Shaping a nanobody to an ester cyclase

An arginine stands on a helix of our target, its long, positively charged side chain surrounded by small alanines. The target is an ester cyclase from a Chloroflexota bacterium, possibly just one domain of it, and the binder is a nanobody. Every structure and outcome here comes from a computer model's assessment of the interface, with nothing measured.

Target: MPRMTLMTLERNRTSILRFFRDVIGAGNLDLLDEIAVEDYEDHVALSGQGRGREGLKLRVAKIRAAFQPRHELHDVIVDADRVAVHWTLSGVHSAEFLGLTPTRKRVEFDGVDIYTMRDGRMAAHWNVVDMWAFYRQVGGPIHK

Starting nanobody: EVQLVESGGGLVQAGGSLRLSCVASGITISNDNMAWYRQPPGNERDWVATIFSKIAVYADSVKGRFTVSRDNAKNTLYLQMNSLEPEDTATYYCWDANDDIWGQGTLVTVSS

Folding the sequences together gives this model.
């Protein structure tokens, strides 16, 4: 594998690891100015998220308020122009998320994020999340 | 030993403002998800807002009127309530999501 290709893969991996550890985990939203492009495209944007990198900052803030999340990363699959991450999120459902009023229950659910990378920076995002696991944990027995 | 104590409730006319305080002792709340809930007379507790660090998320019914903040040096959570309506009448509680601890509540009555 050429040295330039190895450096590209390592830059992509590093940016995504910093996103999960320092941005989502520690709340350092300003780091997104280094690791995400201004015209960032979110194919699974939250309601009211807004456009671009500023929208991504709001998305992260909403996720942190909703769960105070801790991500365990299982797989980080890196290519020259994409990174896929399989993770487990754990936290407490403590703010409105996806239309659900907070239940104060502990939650743990898996997901896969796929990022398009441009010059070592996050450029676009798509994901699949185990919503059934989330709903079962917060929806539990119906309370009336 | 560990407790949250709300204060600042009272009687206020519609359109008025109040600021509630929630002082934590026995725990440090600076890195916790903290929330405000309210319980209208004869009803269940309703979520009002949650704050983590400097970022807050609000229930639709209070957006634009209520602001949550915290002062880490005083280990205190605040709820600034503006443009109060009779429907805001409730006992207001603070909650620490990390430790699952509630305060005793402070009563807010909004008269027309």
């Amino acid at each position: 594998m050429p040295r330039m290709t190895l450096m590209t893969l390592e830059r992509n991996r590093t940016s995504i690891l910093r996103f999960f550890r320092d941005v989502i985990g520690a709340g350092n939203l300003d780091l997104l100015d280094e690791i995400a492009v201004e015209d960032y495209e979110d194919h699974v944007a939250l309601s009211g998220q807004g456009r671009g990198r500023e929208g991504l900052k709001l998305r992260v803030a909403k996720i942190r308020a909703a769960f105070q999340p801790r991500h365990e990363l299982h797989d980080v699959i890196v290519d020259a122009d994409r990174v896929a991450v399989h993770w487990t999120l754990s936290g407490v459902h403590s703010a409105e998320f996806l239309g659900l009023t907070p239940t104060r229950k502990r939650v743990e659910f898996d997901g896969v994020d796929i990022y398009t990378m441009r010059d070592g920076r996050m450029a676009a995002h798509w994901n699949v999340v185990d919503m059934w696991a989330f709903y079962r944990q917060v929806g539990g027995p119906i309370h009336k | 030993e560990v407790q949250l104590v709300e204060s600042g409730g009272g009687l206020v006319q519609a359109g008025g403002s109040l600021r509630l305080s929630c002082v934590a002792s026995g725990i440090t709340i600076s890195n916790d998800n903290m929330a405000w809930y309210r319980q209208p007379p004869g009803n269940e507790r309703d979520w009002v807002a949650t704050i983590f660090s400097k970022i807050a998320v609000y229930a639709d019914s209070v957006k634009g009127r209520f602001t949550v903040s915290r002062d880490n040096a005083k280990n205190t959570l605040y709820l600034q309530m503006n443009s109060l309506e009779p429907e805001d009448t409730a006992t207001y509680y603070c909650w620490d999501a990390n430790d699952d601890i509630w305060g005793q509540g402070t009563l807010v009555t909004v008269s027309s």

Numbering runs sequentially along each chain, without an antibody scheme. The arginine is the target's R64, beside A61 and A65. The site continues through Q68 and S94 to E96, in loops, and R104, on a strand. Substitutions are always in the binder, and each mutant is made from and compared with the template, the best design so far.

What happens with F52Y+W95Y? Prediction: the mutant comes out far behind. In the template, F52 of CDR2 lies against the target's R64 and A65, and W95 of CDR3 against S94 and R104. One ring gains a hydroxyl and the other shrinks, and no reliable pose remains to show which matters.

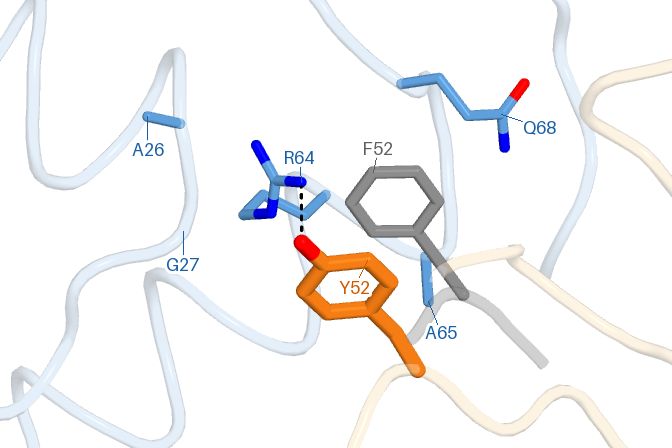
F52Y is shown with the old side chain gray, the new one orange, and target residues including R64, A65 and Q68 blue. The close-ups each come from a single predicted structure, whose polar contacts are dashed; a bond that most other predictions lack is treated as absent in the text.

How does D32N+T50W fare? Prediction: it is expected to hurt badly. D32 in CDR1 has no steady contact, but T50 in CDR2 hydrogen-bonds to the backbone of the target's S94 and nestles against S94 and A95. Tryptophan may be too bulky there, though the model finds no dependable pose to confirm it.

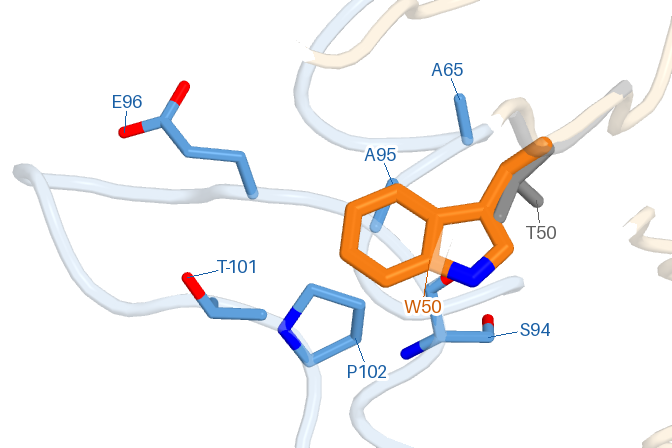
T50W, laid onto the earlier design's pose, is shown with target residues including A65, S94 and A95.

What about D32E alone? Prediction: essentially no change. The longer acid only grazes the target's Q68, while the binder's N33 loses its hydrogen bond to S94. The template stays.

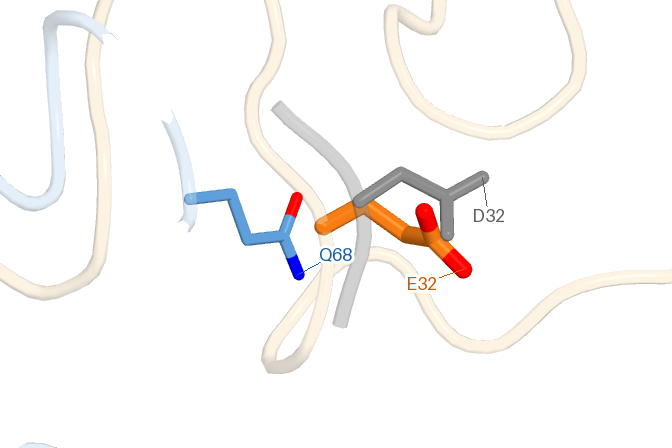
D32E is shown with the target's Q68.

Where does V57I+N98E land? Prediction: it comes out ahead and becomes the template. In CDR2, I57 rests on the target's A95 as valine did. In CDR3, N98 hydrogen-bonded to Q68; E98 lies against it, makes a backbone hydrogen bond with it and forms a salt bridge with R64. Elsewhere, the binder's I55 gains contact with L58 and N33 loses its bond to S94. Charge pairing is a plausible reason, but neither substitution is tested alone.

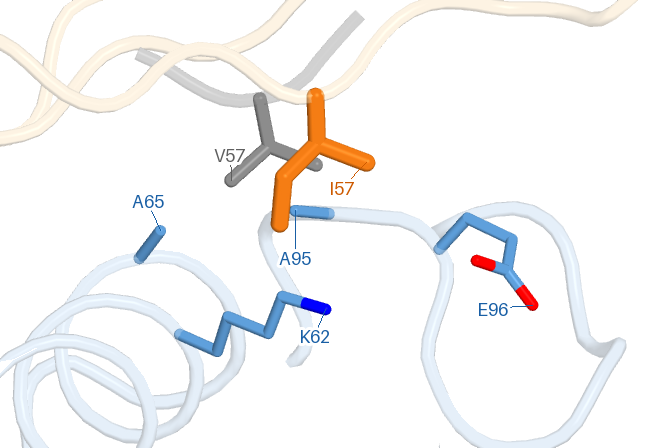
V57I is shown with the target's K62, A65, A95 and E96.

What does F52L do? Prediction: it is computed to be strongly unfavorable, with no trustworthy pose. The ring of F52 covers the target's A61, R64 and A65, and in this template leucine apparently cannot replace that broad, flat surface.

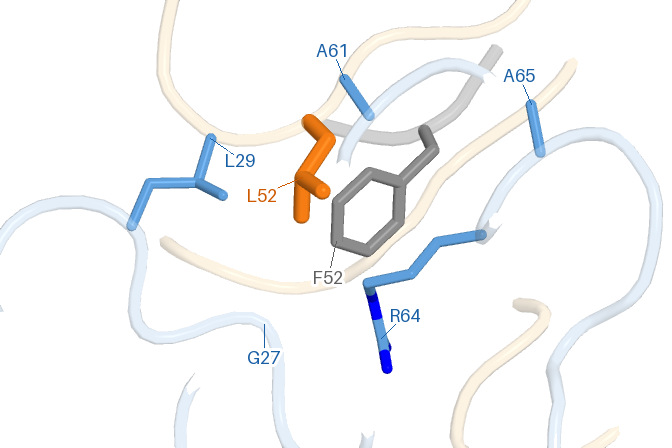
F52L is shown with target residues including A61, R64 and A65.

And N31I+T50S+F52S? Prediction: the mutant draws about level, so the template stands. Position 31 in CDR1 makes no steady contact either way. S50 lacks threonine's bond to the target's S94, S52 keeps only A61, and the binder's N33 lets go of A65 and Q68. In exchange, the binder's D32 pairs with R64, while its Y37 and S53 hydrogen-bond to the backbones of S94 and G27, respectively. New polar contacts seem to offset the losses, so a ring at 52 is not indispensable.

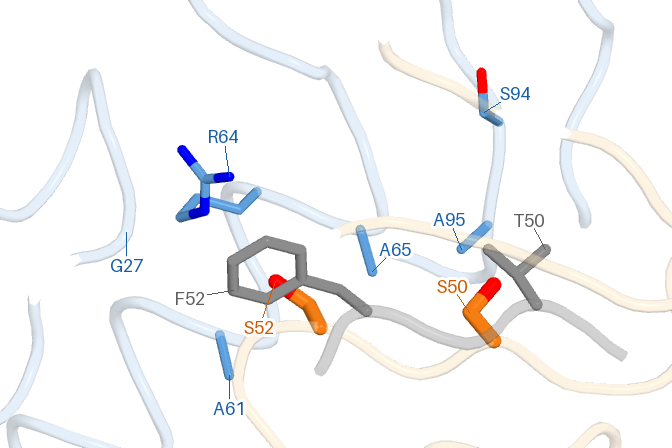
F52S and T50S are shown with target residues including A61, R64, A65, S94 and A95.

What should we make of F52Y+I55E? Prediction: it falls far behind, without a credible pose. Besides adding a hydroxyl to F52, it puts a charge in CDR2 where I55 meets the target's nonpolar L58 and A61. Burying an acid is usually costly, but either substitution could be responsible.

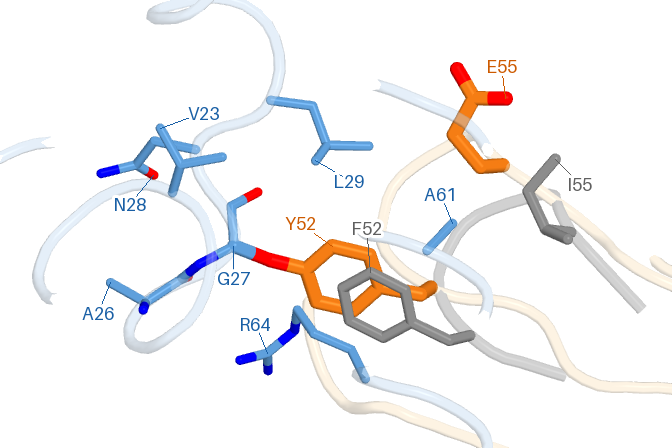
F52Y and I55E are shown with target residues including L29, A61 and R64.

How does the model treat N33Q+T50H+I57M? Prediction: the combination is expected to hurt severely. N33 in CDR1 hydrogen-bonds to the target's backbone at R64 and A65, T50 does so at S94, and I57 sits on A95. Backbone bonds demand precise reach, which larger side chains may spoil, although no reliable pose emerges to check.

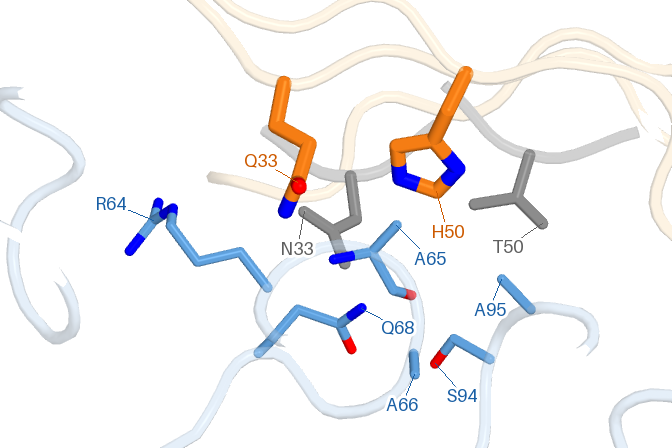
N33Q and T50H are shown with target residues including R64, A65, Q68 and S94.

What follows from F52W+I55M+A97G? Prediction: the model finds it heavily unfavorable and settles on no convincing pose. The ring over the target's R64 and A65 grows, the branched side chain on L58 and A61 becomes flexible, and A97 in CDR3, which brushed Q68 and S94, loses its methyl. We cannot separate these effects.

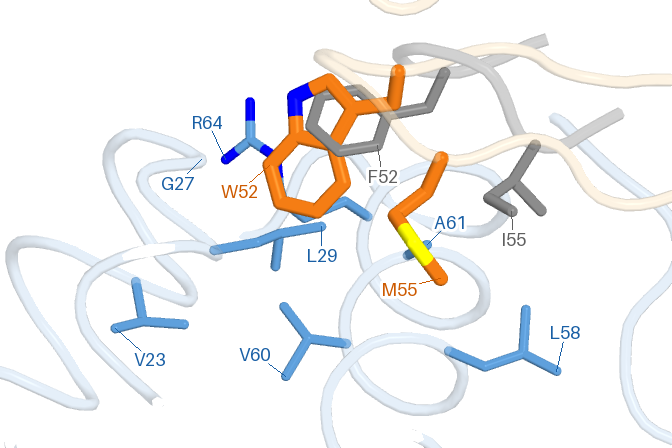
F52W and I55M are shown with target residues including L58, A61 and R64.

What about I55F by itself? Prediction: it is expected to help, and it is carried forward. Phenylalanine keeps isoleucine's contacts with the target's L58 and A61 and extends to L29. The gain belongs to this one substitution, probably because the ring covers more nonpolar surface.

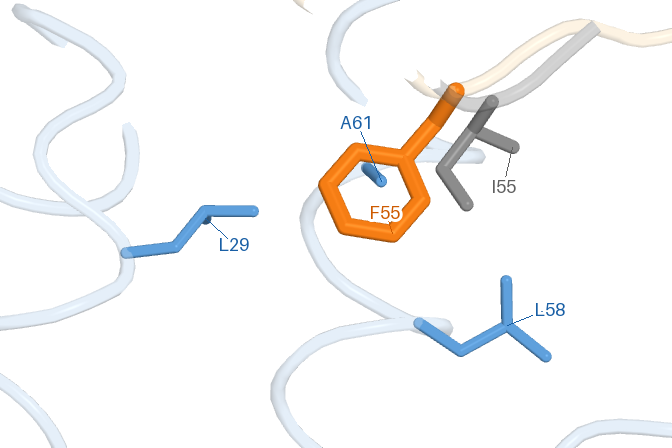
I55F is shown with the target's L29, L58 and A61.

How does D32N+F52L+S53D compare? Prediction: it trails by a wide margin. Neither D32 nor S53, in CDR2, has a steady contact in the template, while F52 lies on the target's A61, R64 and A65. As with F52L alone, no dependable pose is found, so the other substitutions offer no rescue here.

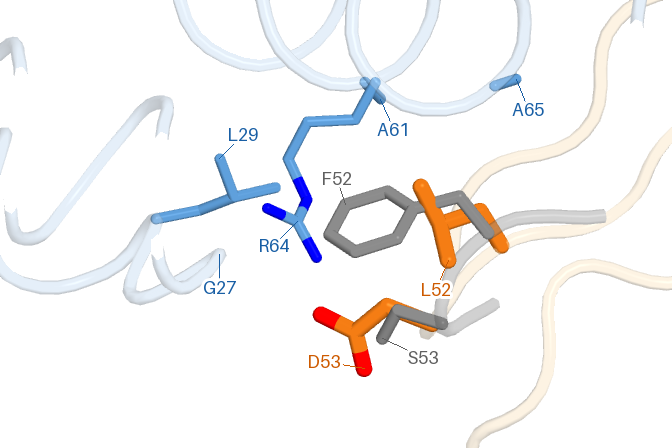
F52L and S53D are shown with target residues including A61, R64 and A65.

What comes of I29F+S30G+D32N, all in CDR1? Prediction: the trio is computed to be favorable and gives us a new template. Positions 29 and 30 make no steady contact before or after, and N32 merely skims the target's Q68. The binder's N31 gains a hydrogen bond to the backbone of A26 and F55 reaches A65, while E98 loses its backbone bond to Q68. The loop may sit differently, but the substituted residues' own contacts do not explain the gain.

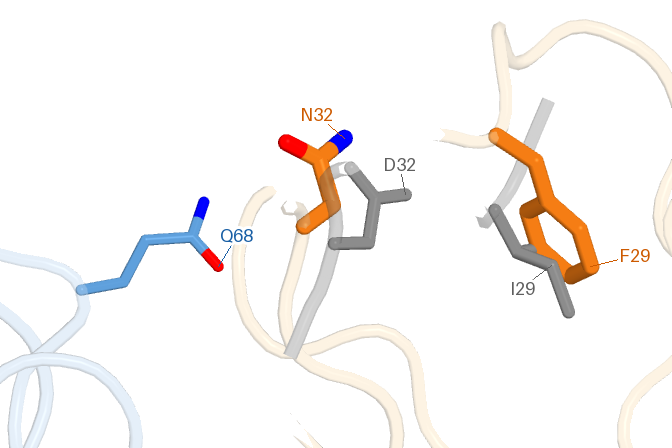
D32N and I29F are shown with the target's Q68.

And F52L+S53D+E98Q? Prediction: this mutant comes out ahead and takes over as template. L52 gives up the ring's contacts with the target's G27 and A61, keeps R64 and A65, and adds Q68. D53 forms a salt bridge with R64, where serine had no steady partner. Q98 drops glutamate's hydrogen bond to Q68, but the binder's N31 trades its bond to A26 for a backbone bond with Q68, and N33 settles against S94.

The same F52L+S53D pair appeared in a mutant that fell far behind, and this one differs from it only by I29F, S30G and E98Q. The pair's predicted value evidently depends on its surroundings. Perhaps CDR1 now accommodates it, or perhaps removing the acid at 98 leaves R64 to D53.

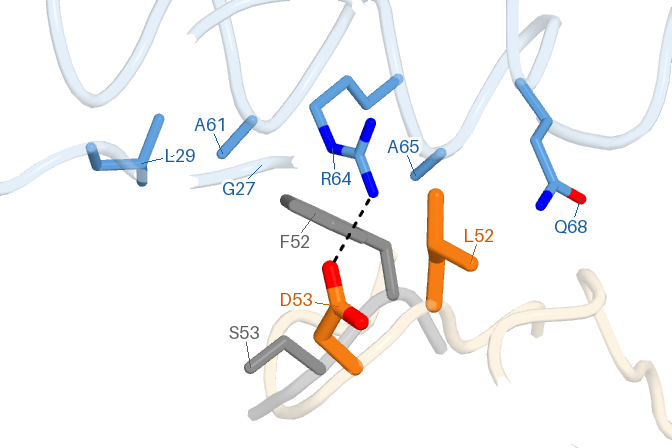
F52L and S53D are shown with target residues including R64, A65 and Q68.

What happens with L52F+F55Q? Prediction: it is expected to hurt greatly. F52 regains the target's G27 but leaves Q68. F55 spanned L58, A61, K62 and A65, whereas polar Q55 holds only A61. The binder's N33 and Q98 gain hydrogen bonds, yet the bridge from D53 to R64 disappears. Lost nonpolar coverage and lost charge pairing probably outweigh those bonds.

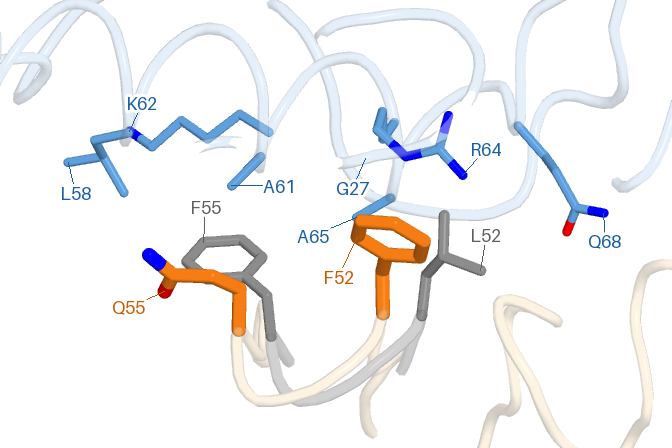
L52F and F55Q are shown with target residues including L58, A61, K62, R64 and A65.

Where does N33P+D53E+F55M leave us? Prediction: far behind, with no reliable pose. Proline has neither the side-chain amide nor the backbone NH of N33, which bonds to the target's A65 and Q68. Glutamate lengthens the acid facing R64, and methionine removes the ring over L58 and A61. Any of these could be costly.

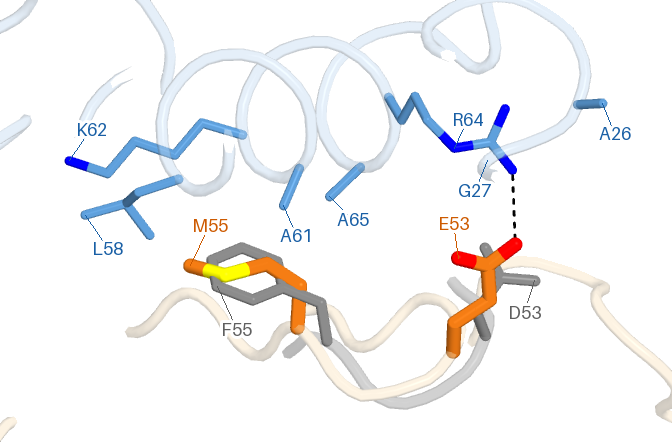
F55M and D53E are shown with target residues including L58, A61, K62 and R64.

How does L52Y+F55I+I57V fare? Prediction: it is computed to be sharply unfavorable. Y52 hydrogen-bonds to the target's R64 but loses Q68, I55 retains only A61, and V57 just brushes A65 and A95, where isoleucine sat firmly. The binder's D53 loses its salt bridge, N31 its bond to Q68 and N33 its packing against S94. One new hydrogen bond seems a poor return for so much loosening.

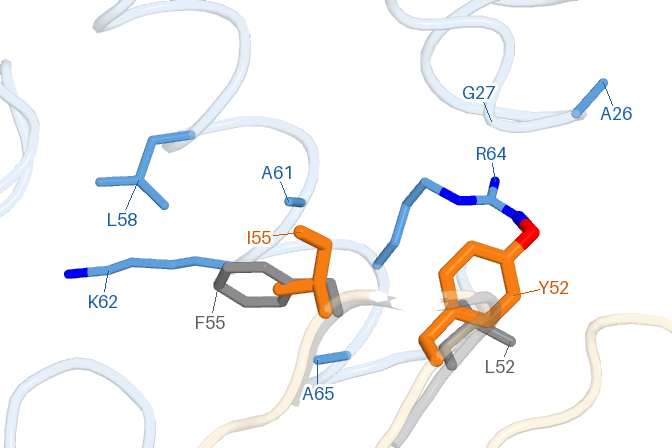
L52Y and F55I are shown with target residues including L58, A61, R64 and A65.

The best design overall carries I29F+S30G+D32N+F52L+S53D+F55 in place of I55, together with I57 in place of V57 and Q98 in place of N98. It comes out far ahead of the start in the prediction, with a confidently modelled interface.

Final nanobody: EVQLVESGGGLVQAGGSLRLSCVASGITFGNNNMAWYRQPPGNERDWVATILDKFAIYADSVKGRFTVSRDNAKNTLYLQMNSLEPEDTATYYCWDAQDDIWGQGTLVTVSS

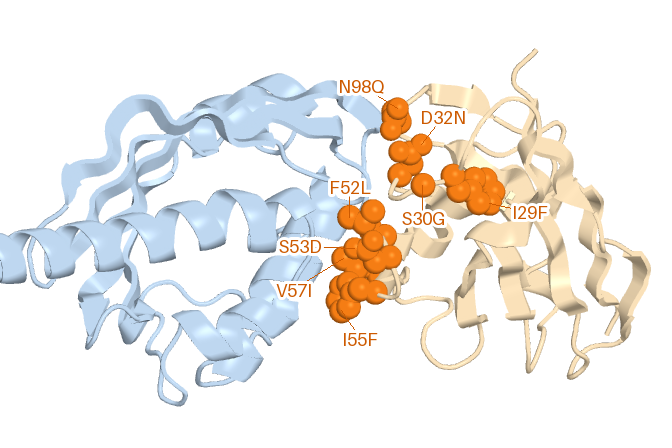
The final complex is shown with the target pale blue, the binder pale orange and the side chains that differ from the start as orange spheres.

So what does this target want? The predictions favor a broad nonpolar ring at binder position 55, over the target's L58, A61, K62 and A65, and isoleucine at 57 against A65 and A95. They favor an acid within reach of R64, finally aspartate at 53, beside leucine at 52, a pairing that pays off only with the accompanying changes in CDR1 and at 98.

They also favor keeping the binder's compact polar N33 and T50, which bond to the target's backbone at A65 and S94. The binder's Y37, W95 and W102 lie against R104, and its W47 covers A95, E96 and P102, though none of these aromatics is tested alone.

The predictions argue against bulk at 50, tyrosine or tryptophan at 52, and polar or flexible side chains at 55, although all were tried alongside other substitutions. Above all, they caution against assuming that a substitution behaves the same in every template.